# Substitutions in a minibinder against a Maritimibacter ArsR/SmtB family transcription factor

A tryptophan projects from a helix in the middle of the binding site on the target, an ArsR/SmtB family transcription factor from Maritimibacter. Around it lie phenylalanines, leucines and several charged residues, against which a helical minibinder of 75 residues was modelled. All structures and outcomes below were computed by prediction rather than measured, and real binding may differ.

Target sequence: MSLVQTFAALADPTRLALVSQLAGGPANVSELSEAHSLSQPAISKHLKVLEKAGLIETTVQGQTRPRKLVANNLQQVDLWLNAFRSLWDARLDRLGDFLDDGEDLQ

Starting binder sequence: MTYEELRARLRAAGLPEVADFLVPRAPGDDPELWDTPAGRLQPAAFRVLRALSPATNRRYLELAERIRELVARSQ

Predicted complex (target, then binder):
Amino acid sequence: MSLVQTFAALADPTRLALVSQLAGGPANVSELSEAHSLSQPAISKHLKVLEKAGLIETTVQGQTRPRKLVANNLQQVDLWLNAFRSLWDARLDRLGDFLDDGEDLQ
Amino acid sequence: MTYEELRARLRAAGLPEVADFLVPRAPGDDPELWDTPAGRLQPAAFRVLRALSPATNRRYLELAERIRELVARSQ
């Protein structure tokens, strides 16, 4: 799994919303299109980006092709993101301290 | 203080990622409007982190405003 490709795929509000919905269960393109008020071609384009990154997969259920999350890959993303969050929270705190100390250097 | 000077001071204080990813490049620039660069892990992951963590996002927006005000006062 390429983290660079993975976070590029997730760094889009629509794709994050699609992942959030799929966390509640598989859905086909028609269902996702209605839920997100986007055309089916637009939804399909976003889903292809997520599938290429390995975050979702297409299954076959009768006449439908539901998309579902790839749980193992998402667990790895979650673990990495938790460490990254701790790092950035500390950086933001240090930025706050820096700005407090230097605010009157004009 | 210009944005360029602020970035240099942030790097000297050990905050090069803040300097590179959170400080505008010029007046009128908005890091929120930068394209998410393919092939750049930290900017992409930070946008995802902000989307998934309201606390981190609020703190970022607060600090981004303070940065803009600091530079504006030096005009």

## 1. L6K, L22F and Q42N

The variant carrying L6K, L22F and Q42N was predicted to bind far more weakly than the starting design. Originally, binder Leu6 lay against target Phe98 and Leu22 against target Trp88, while Gln42 touched target Phe84 and hydrogen-bonded to Arg91. The variant could not be placed reliably on the target, and no single substitution could be blamed.

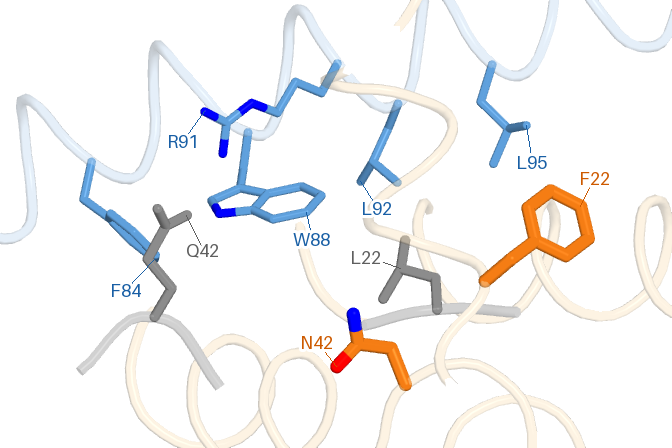
Q42N and L22F laid onto the earlier pose near target Phe84, Trp88 and Arg91, with old side chains gray, new ones orange and target residues blue. The close-ups each come from a single predicted structure, whose polar contacts are dashed; only those that persist from model to model count as bonds in the text.

## 2. L52Y

Introduced into the starting binder, L52Y was a neutral change for predicted binding. Leu52, in binder helix 3, only grazed target Leu16 and Leu81. Tyrosine rested against Leu81 and hydrogen-bonded to target Asn82, but these contacts brought no evident advantage, and leucine was retained.

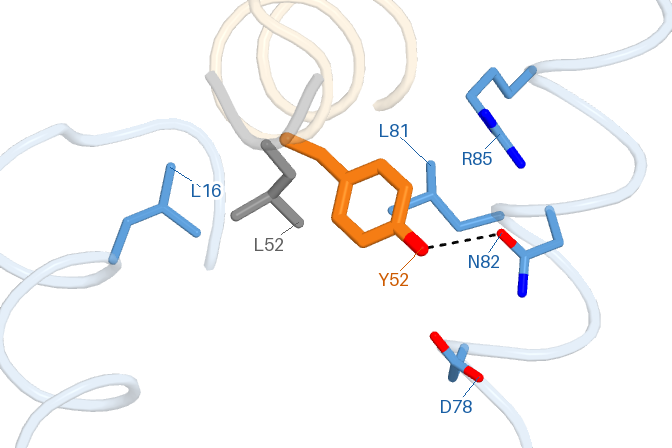
L52Y beside target Leu16, Leu81 and Asn82.

## 3. E17A, G39Y and A45L

Together, E17A, G39Y and A45L were a large loss for modelled binding. Alanine at binder position 17 removed a salt bridge to target Arg91, and Tyr39 found no stable partner where glycine had skimmed target Val4. Leu45 still met target Phe7, Trp80 and Phe84, but binder Leu41 lost target Leu3, Val4 and Trp80. Added bulk may have displaced helix 3, although the individual effects were not separated.

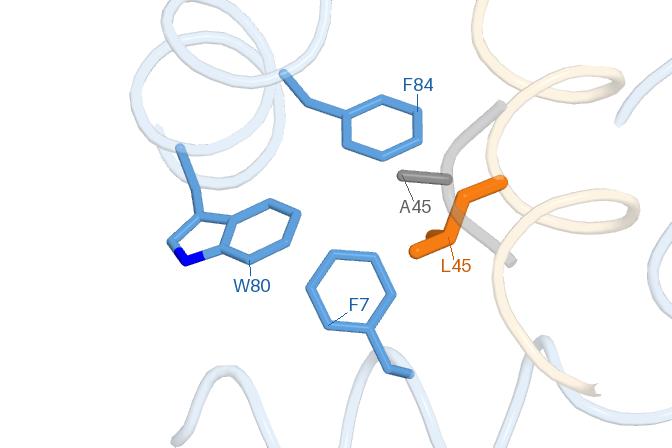
A45L among target Phe7, Trp80 and Phe84.

## 4. Q42L

Following Q42L, the complex showed impaired binding in the prediction. Leucine preserved the binder's contact with target Phe84 but could not replace the glutamine's hydrogen bond to Arg91. This suggested that a polar group suited the position, which lay between aromatic and charged parts of the target.

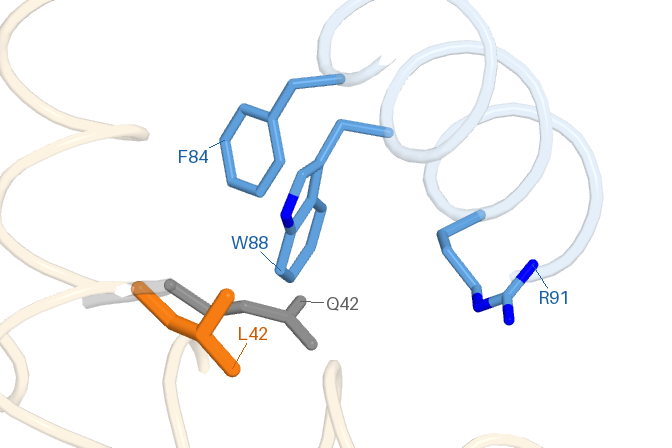
Q42L near target Phe84, Trp88 and Arg91.

## 5. E17D

Set against the starting design, the E17D variant had inferior computed binding. Glu17, in binder helix 2, lay along target Trp88 and Arg91. Aspartate, one methylene shorter, kept the salt bridge to Arg91 but no longer reached Trp88. Other contacts rearranged, and hydrogen bonds to target Arg94 and Asp89 disappeared. Negative charge alone therefore appeared insufficient here.

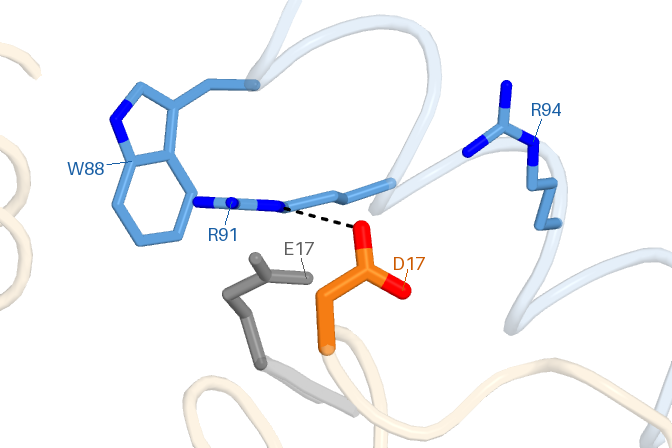
E17D with target Trp88, Arg91 and Arg94.

## 6. D30E

For predicted binding to the target, D30E was beneficial. Position 30 sat in a binder loop, where neither aspartate nor glutamate engaged the target consistently, so its contacts did not explain the gain. This variant became the best design so far, and Glu30 was carried forward.

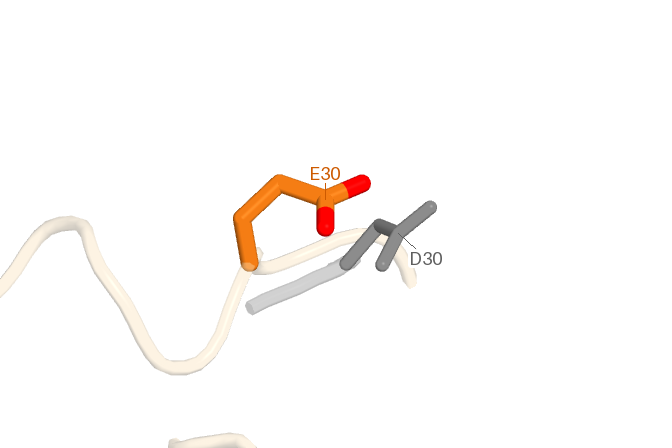
D30E, with the old binder laid onto the new pose and no target residue close enough to draw.

## 7. L49I

Compared with the best design so far, the L49I variant was expected to bind much more weakly. Leu49, in binder helix 3, contacted target Phe84 and Arg85. Isoleucine kept both and added target Leu81, but binder Phe46 lost its contact with Phe84. Branching next to the backbone may have disturbed the packing of this helix, even though side-chain size was unchanged.

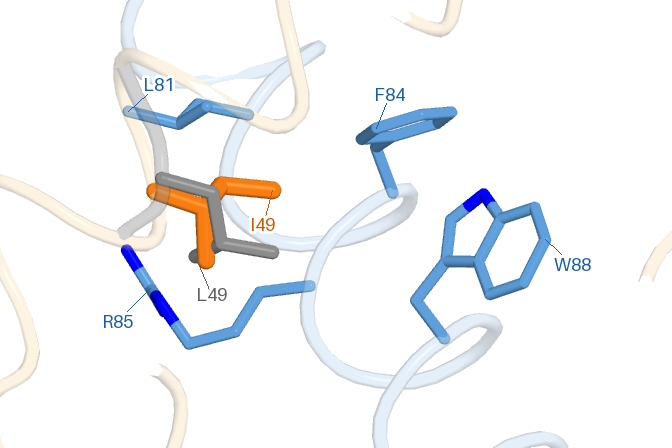
L49I against target Leu81, Phe84, Arg85 and Trp88.

## 8. L52M

In this binder, L52M was a setback for modelled binding. Leucine made only marginal contact with target Leu81, and methionine merely brushed target Leu16 and Leu81. The contacts gave no clear explanation, though methionine may have added flexibility without gaining firm packing.

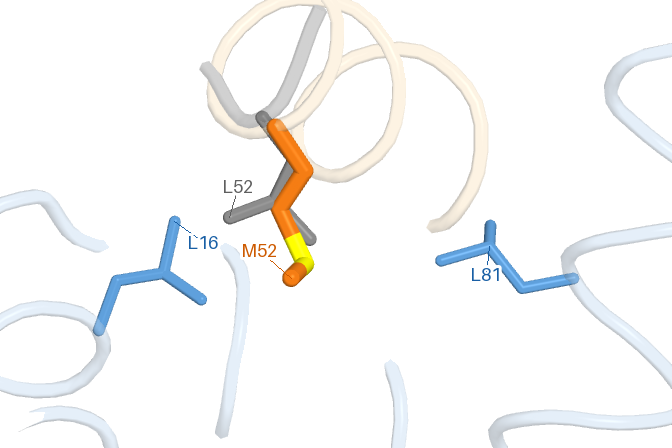
L52M near target Leu16 and Leu81.

## 9. E17R

E17R was predicted to be binding-neutral and was not carried forward. Arginine preserved the binder's packing against target Trp88 and Arg91, while replacing the salt bridge with a positive charge close to Arg91. A hydrogen bond that binder Gln42 made to Trp88 in the best design so far was also lost. Taken with E17D, this suggested that reach mattered more than charge at position 17.

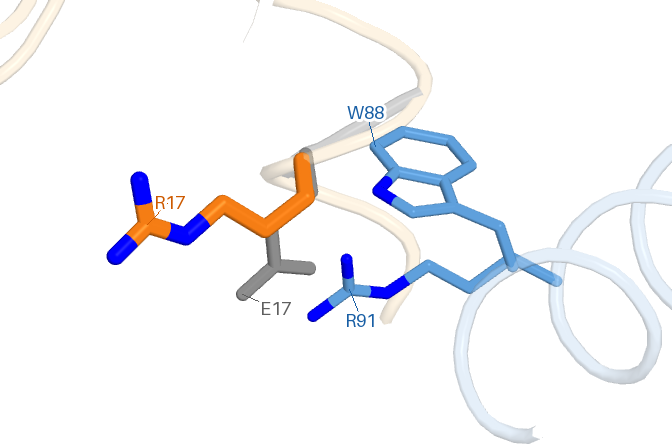
E17R alongside target Trp88 and Arg91.

## 10. A45M

After A45M, the complex showed severely impaired computed binding. Ala45, in binder helix 3, pointed into an aromatic cluster of target Phe7, Trp80 and Phe84. Methionine contacted the same rings, while binder Val48 gained target Leu81 and binder Gln42 lost its hydrogen bond to Trp88. The longer side chain probably kept the helix from seating as closely.

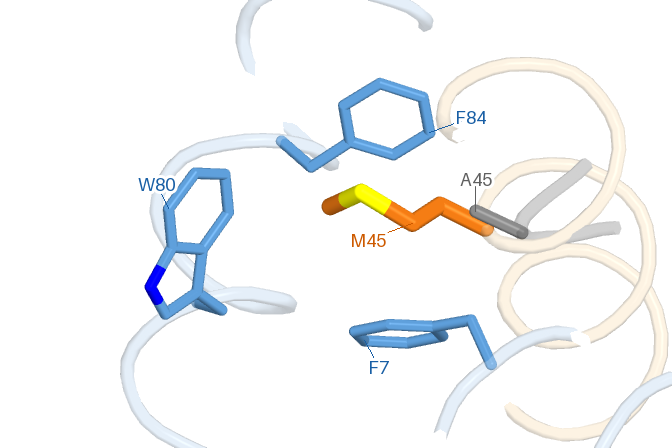
A45M facing target Phe7, Trp80 and Phe84.

## 11. A45G

When the A45G variant was set against the best design so far, its predicted binding was far inferior. Glycine scarcely reached the aromatic cluster that alanine had occupied. Binder Leu49 also lost target Phe84, and the Gln42 hydrogen bond again disappeared. A methyl group apparently matched the available space, and glycine may additionally have destabilized the helix.

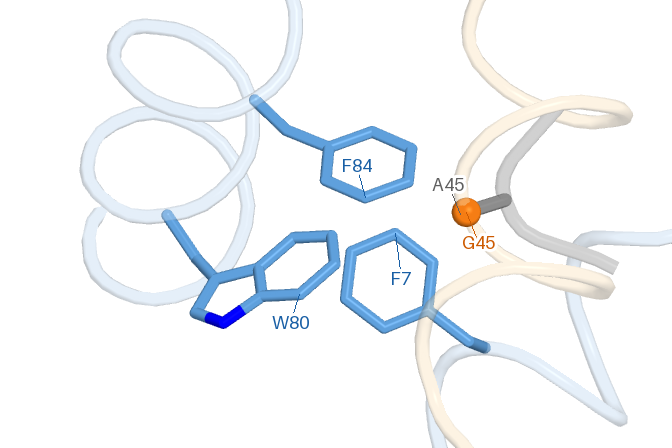
A45G with target Phe7, Trp80 and Phe84.

## 12. V18R

For modelled binding, V18R was strongly detrimental. Val18, in binder helix 2, sat against target Leu95, whereas arginine made no lasting target contact. Binder Glu17 lost its packing and salt bridge with target Arg91, and binder Leu22 lost Trp88. Despite new contacts elsewhere, a long, charged side chain seemed poorly suited to this hydrophobic spot.

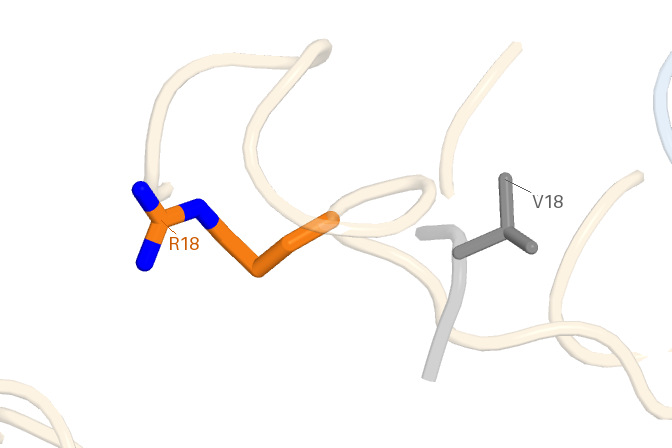
V18R, with the old binder laid onto the new pose and no target residue near enough to show.

## 13. V48L

The V48L variant was predicted to bind far more weakly than the best design so far. Val48, in binder helix 3, fitted against target Phe7, Leu10 and Ala11. Leucine gave up Ala11 and extended to target Leu16 and Leu81, while binder Ala44 and Arg47 lost Phe7 and Ala11, respectively. The extra carbon plausibly pushed this stretch away from the target's N-terminal helix.

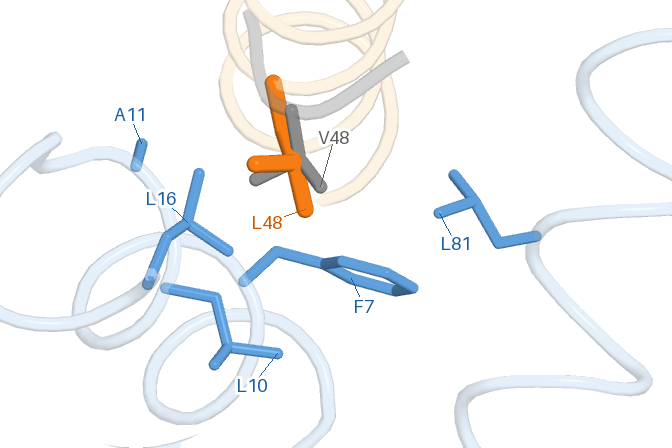
V48L among target Phe7, Leu10, Ala11, Leu16 and Leu81.

## 14. E17D, L49N and Y60F

Introduced together, E17D, L49N and Y60F were a major setback for expected binding. Beforehand, binder Glu17 engaged target Trp88 and Arg91, Leu49 met target Phe84 and Arg85, and Tyr60 grazed target Leu92. No dependable arrangement of the new complex emerged. E17D had been unfavorable alone, and asparagine put a polar group at a packing position, but each substitution's share remained unresolved.

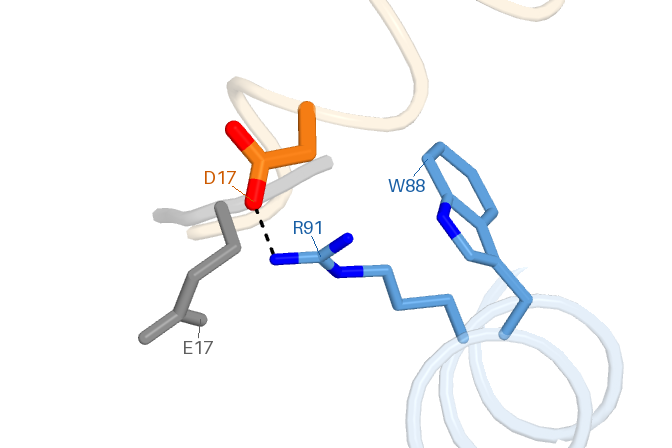
E17D near target Trp88 and Arg91.

## 15. L22I, L33F and D35S

The combination of L22I, L33F and D35S was a gain for predicted binding. Ile22, in binder helix 2, contacted target Trp88 as leucine had, and loop positions 33 and 35 had no persistent target contact before or after. Binder Val18 gained packing with target Arg91, and binder Gln42 with Trp88. A closer fit around the tryptophan may have helped, but no one substitution could be credited. All three were carried forward.

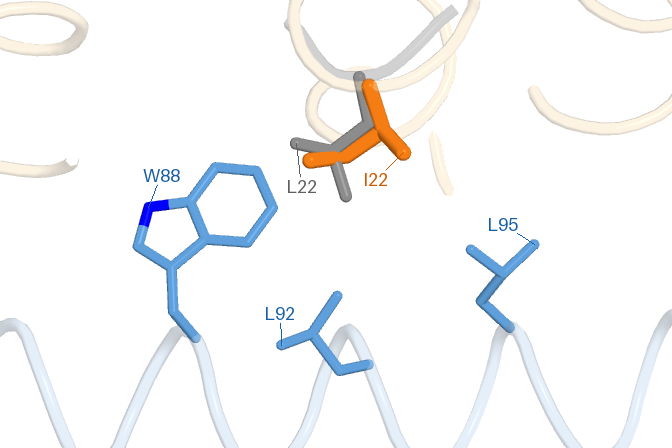
L22I beside target Trp88, Leu92 and Leu95.

## 16. Q42E

Following Q42E, the complex showed essentially unchanged modelled binding. Like the binder's glutamine, glutamate touched target Phe84 and hydrogen-bonded to Trp88. It added a salt bridge to target Arg91 but lost packing against Trp88, changes that may have offset each other. Glutamine was retained.

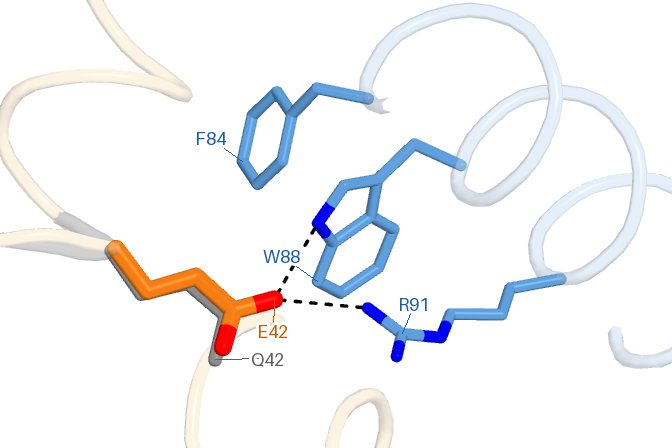
Q42E with target Phe84, Trp88 and Arg91.

## 17. Y60V

Against the best design so far, the Y60V variant had superior computed binding. Tyr60, in binder helix 4, had only skimmed target Leu92, whereas the smaller valine packed against it. Binder Ile22 gained target Leu95 and binder Leu49 gained Trp88, although binder Gln42 lost its contacts with Phe84 and Trp88. Removing the bulky ring may have let the hydrophobic surfaces settle together. The substitution was kept.

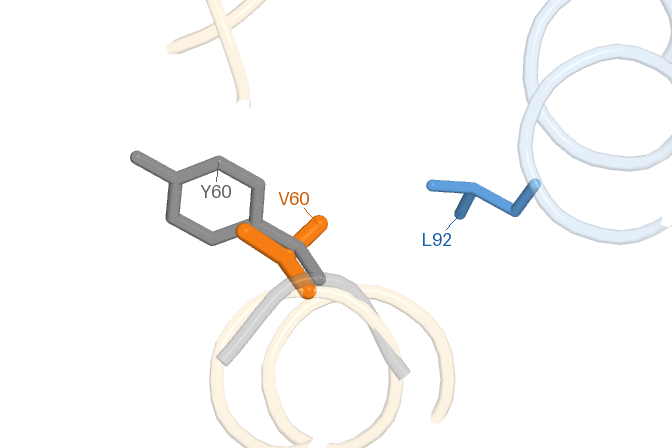
Y60V next to target Leu92.

## The final design and the target's preferences

The overall best design was variant 17, which carried L22I, D30E, L33F, D35S and Y60V. Its predicted binding was far better than that of the starting design, and its interface was modelled with confidence.

Final binder sequence: MTYEELRARLRAAGLPEVADFIVPRAPGDEPEFWSTPAGRLQPAAFRVLRALSPATNRRVLELAERIRELVARSQ

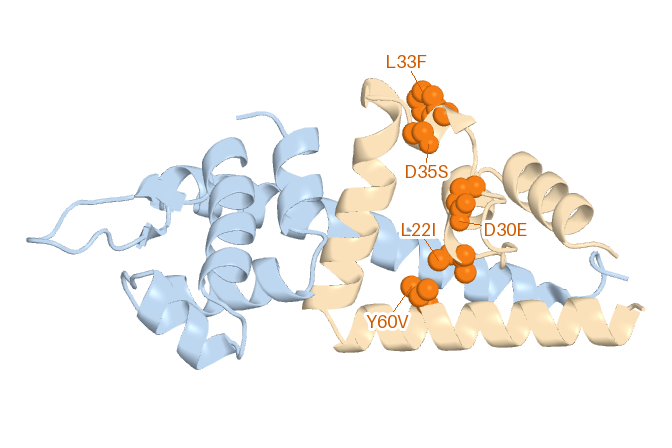
The whole final complex, with the target pale blue, the binder pale orange and side chains that differ from the start as orange spheres.

The predictions favored a closely fitted, mostly hydrophobic binder face. On helix 3, Leu41, Ala45, Val48 and Leu49 covered the target surface around Phe7, Trp80 and Phe84. Shape appeared critical there: alanine was preferred to glycine or methionine at 45, valine to leucine at 48, and leucine to isoleucine at 49. Binder Phe21, Ile22, Phe46 and Leu49 surrounded target Trp88. Binder Val18, Val60, Leu63 and Ile67 lined the target's strip of Leu92, Leu95 and Leu99, and helix 1 covered target Phe98. Binder Arg59 and Arg66 paired with target Asp93 and Asp100, although neither arginine was varied.

Near target Arg91, the predictions favored a long side chain of either charge at binder position 17, and glutamine or glutamate at 42, with no evident reward for an added salt bridge. They favored compact valines at 18 and 60 and accepted leucine or tyrosine at 52. They argued against aspartate at 17, arginine at 18, leucine at 42 and methionine at 52, and strongly against even the conservative changes tried at 45, 48 and 49.